The target is the blue-light-activated protein from Achromobacter.

Target sequence: MPRIQAPAGAPPVLVVDDDPDARWLLATLLTEAGYVVSEASNADDALRRLADRPDIQAMLTDIQMPGTMDGFELAMRVNRQSPEIAVLLTSGREHPDANALPAGMKFLLKPWAPAEMLDQLELLLNGKQGAA

Starting minibinder: DLLREFERAMRYIRREVEKFLRKVYREPGGSGEDAAEEAEELLGEYVEFFATRMEKRLRAEAAARR

Computed backbone of the complex, before any changes:
């Protein structure tokens, strides 16, 4: 089995999706790219992970999730409470607010290609680092 | 195992691509030819990703035997 290890300084990120195949695929792509990945299956679990891991720099969340809040509500809460965390929203549907999201948030329509997702995440993270 | 990972990924991505194409083909005047071409390119990128991952693991396994 190959030893796959995030490079030193790789950003910690959180993947939120109730579909275990979608969550696994996204975690696999991000791990291969060198990120340190945590996973959550709903919004409540995501909030616990963020509280437990304050070093998380980005959250990638599906919008359509069952539970107390959906992924759009989760994203808006995180952006309001922790604006330093970049948020990438994913959905199988167009969203009317996709072109008016706050700074630090972007929308990605499914299906997306691996390079497309990784490029968007890097742009978000570079925007946070480029404040100087 | 590597083949199981590939099969899992392609099963999920095929479903997502099918949902996308069904939506495009329901729209009057939709650009079905362009959508099919985009779907082929997207699927090819996933095939390439998992093929590269598979190659890396096989090379690492061979190196470990030496």
């Amino acid at each position: 089995m190959p030893r796959i290890q995030a490079p030193a300084g790789a950003p910690p990120v959180l993947v939120v999706d109730d579909d275990p195949d979608a969550r696994w695929l996204l975690a696999t792509l991000l791990t291969e790219a060198g990120y340190v990945v945590s996973e959550a299956s709903n919004a409540d679990d995501a909030l616990r992970r963020l509280a437990d891991r304050p070093d998380i720099q980005a959250m990638l969340t599906d919008i359509q999730m069952p539970g107390t809040m959906d992924g759009f509500e989760l994203a808006m809460r995180v952006n309001r409470q922790s604006p330093e965390i970049a948020v990438l929203l994913t959905s199988g549907r167009e969203h009317p607010d996709a072109n008016a999201l706050p700074a630090g948030m972007k929308f990605l329509l499914k299906p997306w290609a691996p390079a497309e997702m990784l490029d968007q995440l890097e742009l978000l993270l570079n925007g946070k680092q480029g404040a100087a | 195992d590597l083949l199981r990972e590939f099969e899992r990924a392609m099963r999920y991505i095929r479903r997502e691509v099918e949902k996308f194409l069904r939506k495009v083909y329901r729209e009057p005047g939709g650009s079905g030819e362009d959508a099919a071409e985009e779907a082929e390119e997207l699927l090819g990128e996933y095939v390439e990703f998992f093929a590269t991952r598979m190659e890396k693991r096989l090379r690492a396994e061979a190196a470990a035997r030496r």

All structures and outcomes here were computed rather than measured, so read every effect on binding as a prediction.

## Trial 1: Positions 5, 9, 16 and 45

In the prediction, E5Q+A9V+E16L+E45K seemed to hurt binding badly, so the starting design remained the baseline. The binder shifted: its positions 5 and 9 let go of target W24, and its R8 lost a salt bridge to target D21. Binder E16 had only grazed target K110 and P111, whereas L16 settled against target D21, W24 and L25. The new leucine may have drawn the first helix out of register.

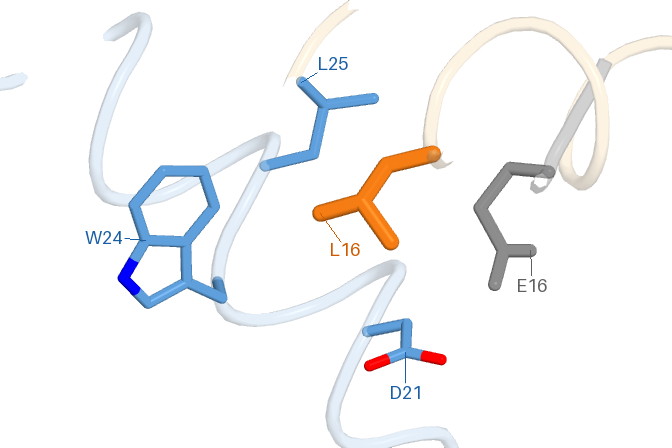
E16L near target D21, W24 and L25, with the old binder laid onto the new pose (old side chain gray, new one orange, target residues blue). Here and below, any dashes link polar atoms that lie close in one sampled model; a bond that most other predictions lack is treated as absent in the text.

## Trial 2: Positions 49 and 53

Applied to this binder, F49N+R53L was predicted to be highly detrimental to binding. On the second helix, F49 had rested against target L29 and E32, but the smaller, polar asparagine found no lasting contact. Binder L53 still touched target E32, and binder R57 took over the salt bridge, making the lost aromatic packing the likelier cause.

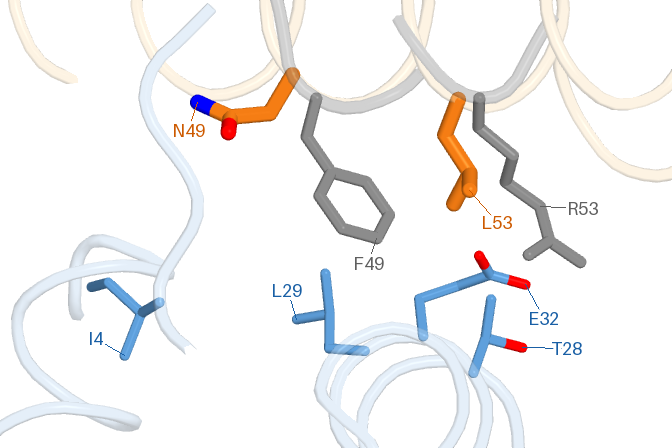
F49N+R53L beside target T28, L29 and E32.

## Trial 3: Positions 5 and 53

Predicted binding strength for E5P+R53V was higher than for the baseline, and both substitutions were carried forward. Proline kept position 5 against target W24, while valine traded the salt bridge with target E32 for packing. Binder F6, A9 and F49 gained contacts with target W24, L25 and T28, respectively. A closer nonpolar fit may have outweighed the polar losses, which included binder R8's hydrogen bond to the target P20 backbone.

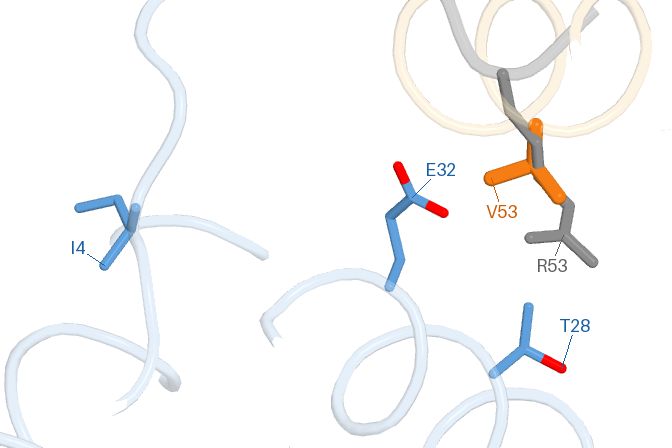
R53V with target I4, T28 and E32.

## Trial 4: Positions 8 and 20

For the R8K+F20Y variant, the modelled strength of binding persisted, and the baseline stood. Lysine lay against target D21 as arginine had, and tyrosine covered target P111 as phenylalanine had. Keeping the positive charge and the ring apparently sufficed.

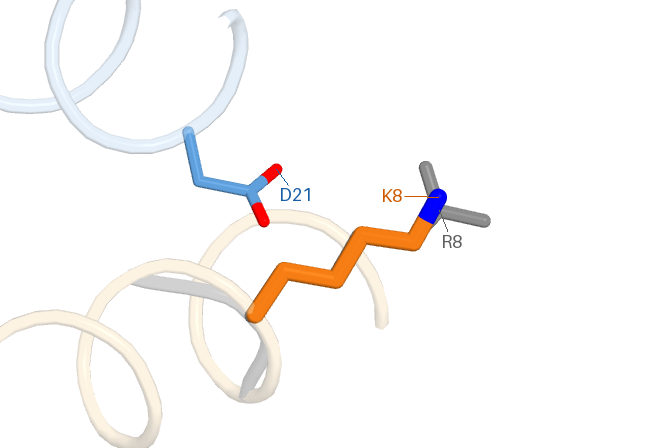
R8K next to target D21.

## Trial 5: Positions 12, 40, 43 and 46

The binder with Y12Q+E40A+L43P+Y46R was predicted to fall far short of the baseline and could not be placed reliably. Both tyrosines had touched target L25, with binder Y12 hydrogen-bonding to target K110 and binder Y46 to the target W112 backbone. Losing them probably mattered. Binder positions 40 and 43 had no lasting contacts, though a mid-helix proline could have damaged the fold.

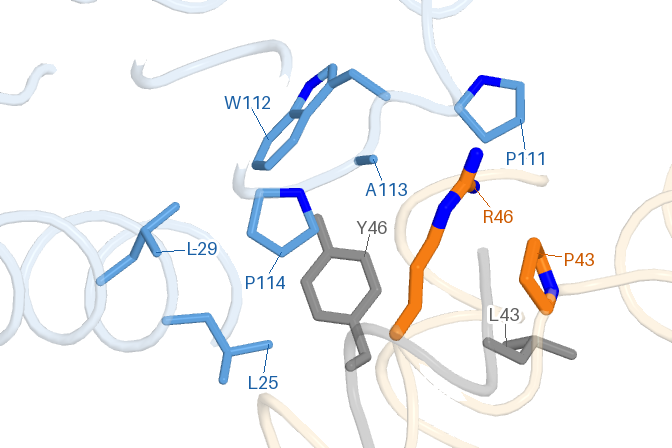
Y46R+L43P near target L25, L29 and P111 to P114.

## Trial 6: Positions 5, 20, 46 and 49

P5W+F20L+Y46M+F49L seemed to hurt modelled binding severely, leaving no dependable pose. It removed the rings that had met target P111, W112 and L29, and added bulk beside target W24. Staying hydrophobic was not enough, which suggests that shape mattered too.

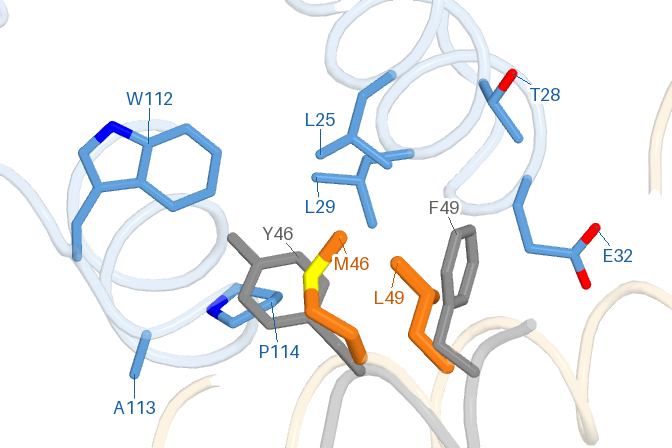
F49L+Y46M among target L25, L29, E32 and W112.

## Trial 7: Positions 38 and 50

E38R+F50L was predicted to be neutral for binding and was not kept. Binder E38 had no stable partner, whereas R38 formed a salt bridge with target E116 and a hydrogen bond to the target P111 backbone. Position 50 moved from target L25 to W24. The added polar contacts brought no clear net benefit.

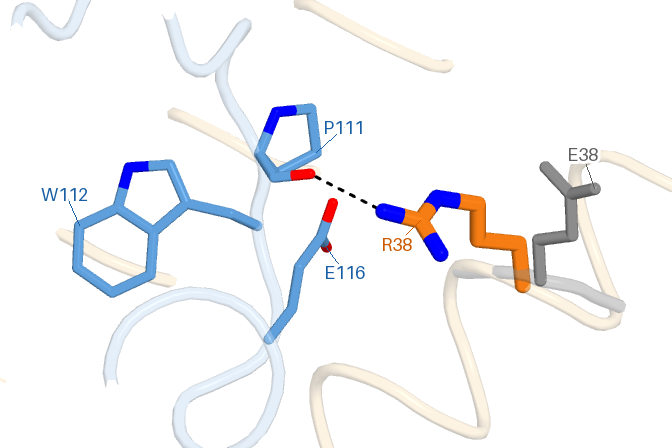
E38R with target P111, W112 and E116.

## Trial 8: Positions 5 and 46

Computed binding strength for P5E+Y46K was far lower than for the baseline, with no trustworthy pose. Glutamate at position 5 had been compatible with the starting interface, so suspicion falls mainly on the lysine. It put a charge where a ring had nestled among target L25, W112 and P114.

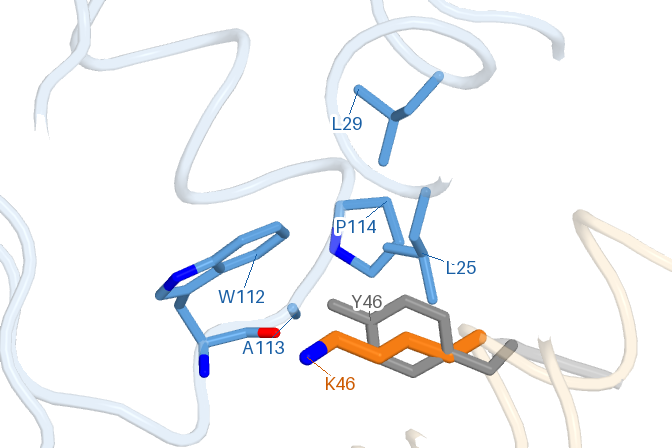
Y46K among target L25, W112 and P114.

## Trial 9: Positions 38 and 42

For E38R+L42V, predicted binding held steady, leaving the baseline unchanged. Binder R38 again reached target P111 and E116. The shorter valine kept leucine's contacts with target P111 and W112 but lost A113. Meanwhile, binder E45 settled against target A113 and P114 and hydrogen-bonded to the A115 backbone.

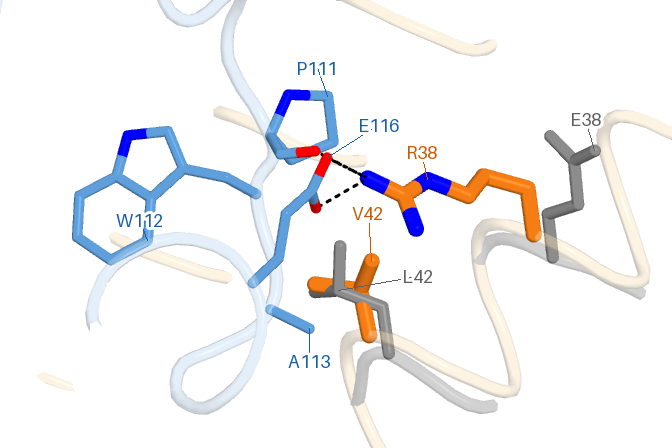
L42V+E38R beside target P111, W112, A113 and E116.

## Trial 10: Positions 6, 16, 48 and 57

The binder with F6L+E16L+E48K+R57F greatly underperformed the baseline in the prediction, and its placement was uncertain. Only F6, against target W24, had made a substantial contact. E16L also featured in trial 1, so it is a suspect, but the contacts do not settle the cause.

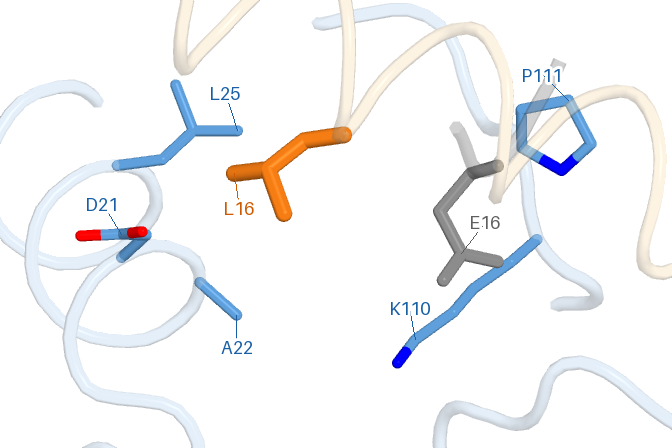
E16L laid onto the earlier design's pose, near target D21, L25, K110 and P111.

## Trial 11: Positions 15 and 16

R15L+E16T seemed not to matter for predicted binding and was set aside. Position 15 gave up a glancing contact with target D21, while threonine sat more firmly against target K110 and P111 than glutamate had. Position 16 apparently did not require its negative charge in this pairing.

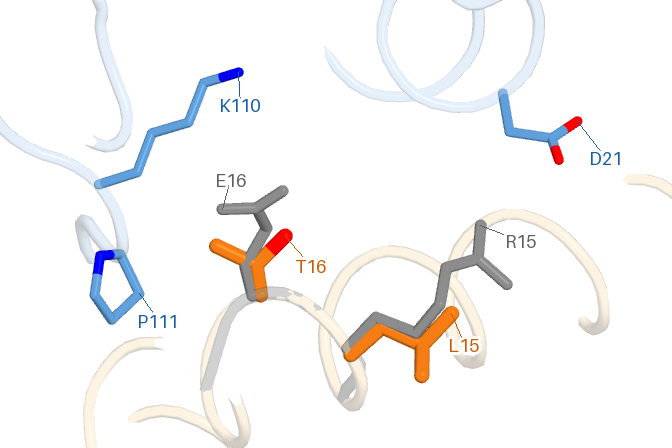
E16T+R15L with target D21, K110 and P111.

## Trial 12: Positions 9 and 20

Applied to the baseline, A9L+F20L was predicted to be very detrimental, and no convincing complex emerged. Binder A9 had fitted against target W24 and L25, where leucine may be too large. F20L also removed the ring from target P111, as in trial 6, so either substitution could be responsible.

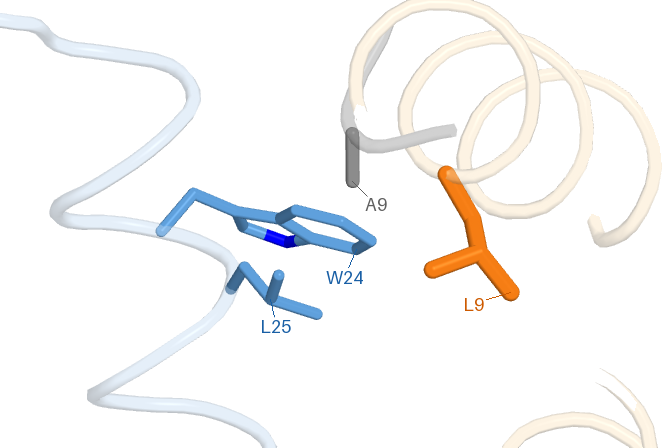
A9L beside target W24 and L25.

## Trial 13: Positions 38, 42, 46 and 50

Modelled binding strength for E38R+L42V+Y46H+F50L was higher than for the baseline, and all four substitutions were carried forward. Histidine lost tyrosine's hydrogen bond to the target W112 backbone, but kept the packing against target L25, W112 and P114 and added A113. Binder R38, V42, E45 and L50 repeated their contacts from trials 7 and 9.

Y46H was the only new ingredient, and its smaller ring may suit this target loop. It was never tried alone, however, so the gain belongs to the combination.

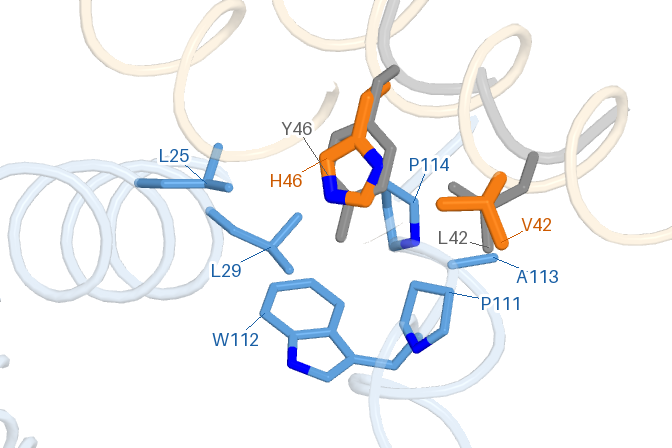
Y46H+L42V against target L25 and P111 to P114.

## Trial 14: Positions 38, 48, 49 and 53

For R38Y+E48D+F49N+V53H, the expected strength of binding shrank sharply, with no reliable pose. Tyrosine could not replace arginine's salt bridge to target E116, and F49N removed the ring lying across target T28, L29 and E32, echoing trial 2. Binder V53 had shared that patch, whereas E48 had no lasting contact.

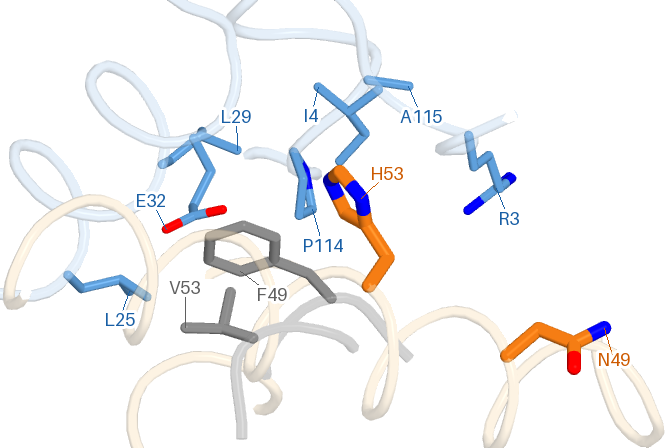
F49N+V53H laid onto the earlier design's pose, near target L25, L29 and E32.

## Trial 15: Positions 12, 45, 49 and 53

The binder with Y12Q+E45V+F49Y+V53R was predicted to trail the baseline by a wide margin, and its position was unresolved. Binder Y12 and E45 had hydrogen-bonded to target K110 and the A115 backbone, respectively. Replacing them while adding polarity opposite target T28 and L29 may have weakened several sites at once.

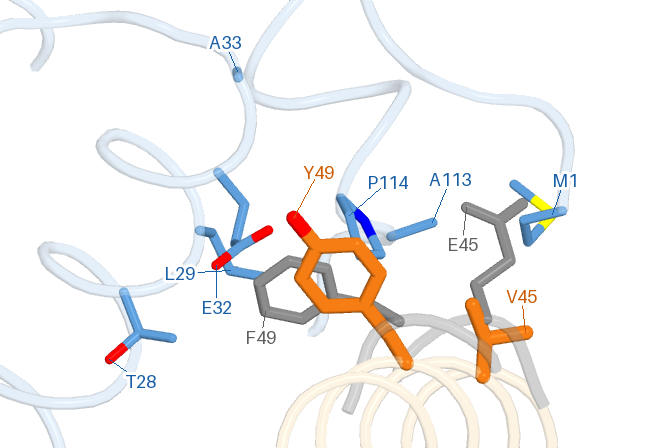
F49Y+E45V near target T28, L29, E32, A113 and P114.

## Trial 16: Positions 5, 20, 42 and 49

P5S+F20Y+V42F+F49D seemed to hurt computed binding greatly and gave no credible pose. F20Y had been tolerated in trial 4. Aspartate at 49 is a stronger suspect, since it put a negative charge near target L29 and the acidic E32. Extra bulk at target P111 and W112, or serine at target W24, could also have contributed.

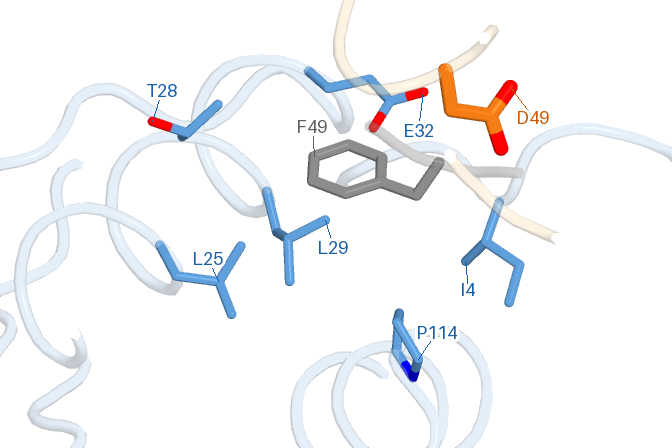
F49D among target L25, T28, L29 and E32.

## Trial 17: Positions 9, 38, 45 and 48

A9G+R38Q+E45V+E48A was predicted to be strongly detrimental to binding. Glycine only brushed target W24 and L25, and glutamine lost arginine's bonds to target P111 and E116. Valine kept position 45's packing but not its hydrogen bond to target A115, while position 48 stayed uninvolved. Binder F6, V17 and H46 also lost packing, and new salt bridges from binder R8 and R11 to target D21 apparently could not compensate.

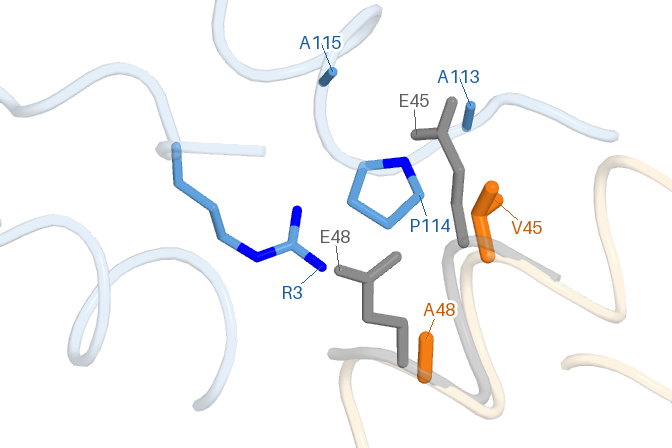
E45V+E48A near target R3, A113, P114 and A115.

## What this target wants

The best design came from trial 13. It carried E5P+E38R+L42V+Y46H+F50L+R53V and was predicted to bind far better than the start, with a confidently modelled interface.

Final sequence: DLLRPFERAMRYIRREVEKFLRKVYREPGGSGEDAAERAEEVLGEHVEFLATVMEKRLRAEAAARR

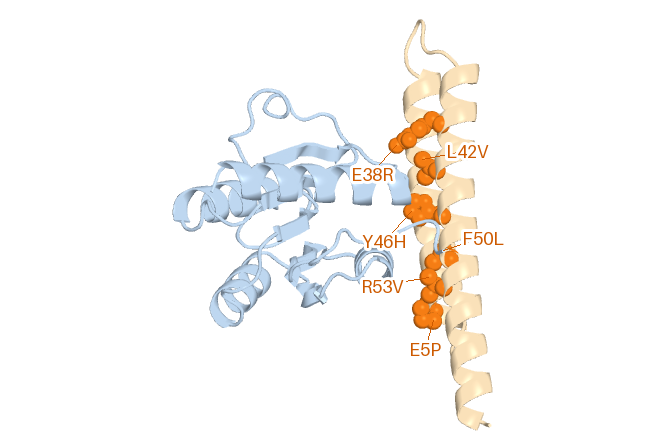
The final complex, with the target pale blue, the binder pale orange and side chains that differ from the start as orange spheres.

The predictions favor close, largely nonpolar packing along the target helix bearing W24, L25, T28 and L29. Binder P5, F6, A9, Y12, I13, F49, L50 and V53 supplied it. Alanine appears to be the preferred size at 9, with tyrosine at 12, which also reached target K110, and phenylalanine at 49.

Along the target stretch from P111 to P114, they favor an aromatic ring at binder position 20, a modest aliphatic side chain at 42 and a ring at 46, where histidine did best in combination. Polar links border this core: binder R38 to target E116 and the P111 backbone, binder E45 to the target A115 backbone, and binder K56 to target E32.

The predictions disfavor asparagine or aspartate at binder position 49, flexible chains at 46, glutamine at 12, leucine at 16 or 20, and resizing 9, although all of these were tried alongside other substitutions. Extra salt bridges appear to be no replacement for a well-fitted core.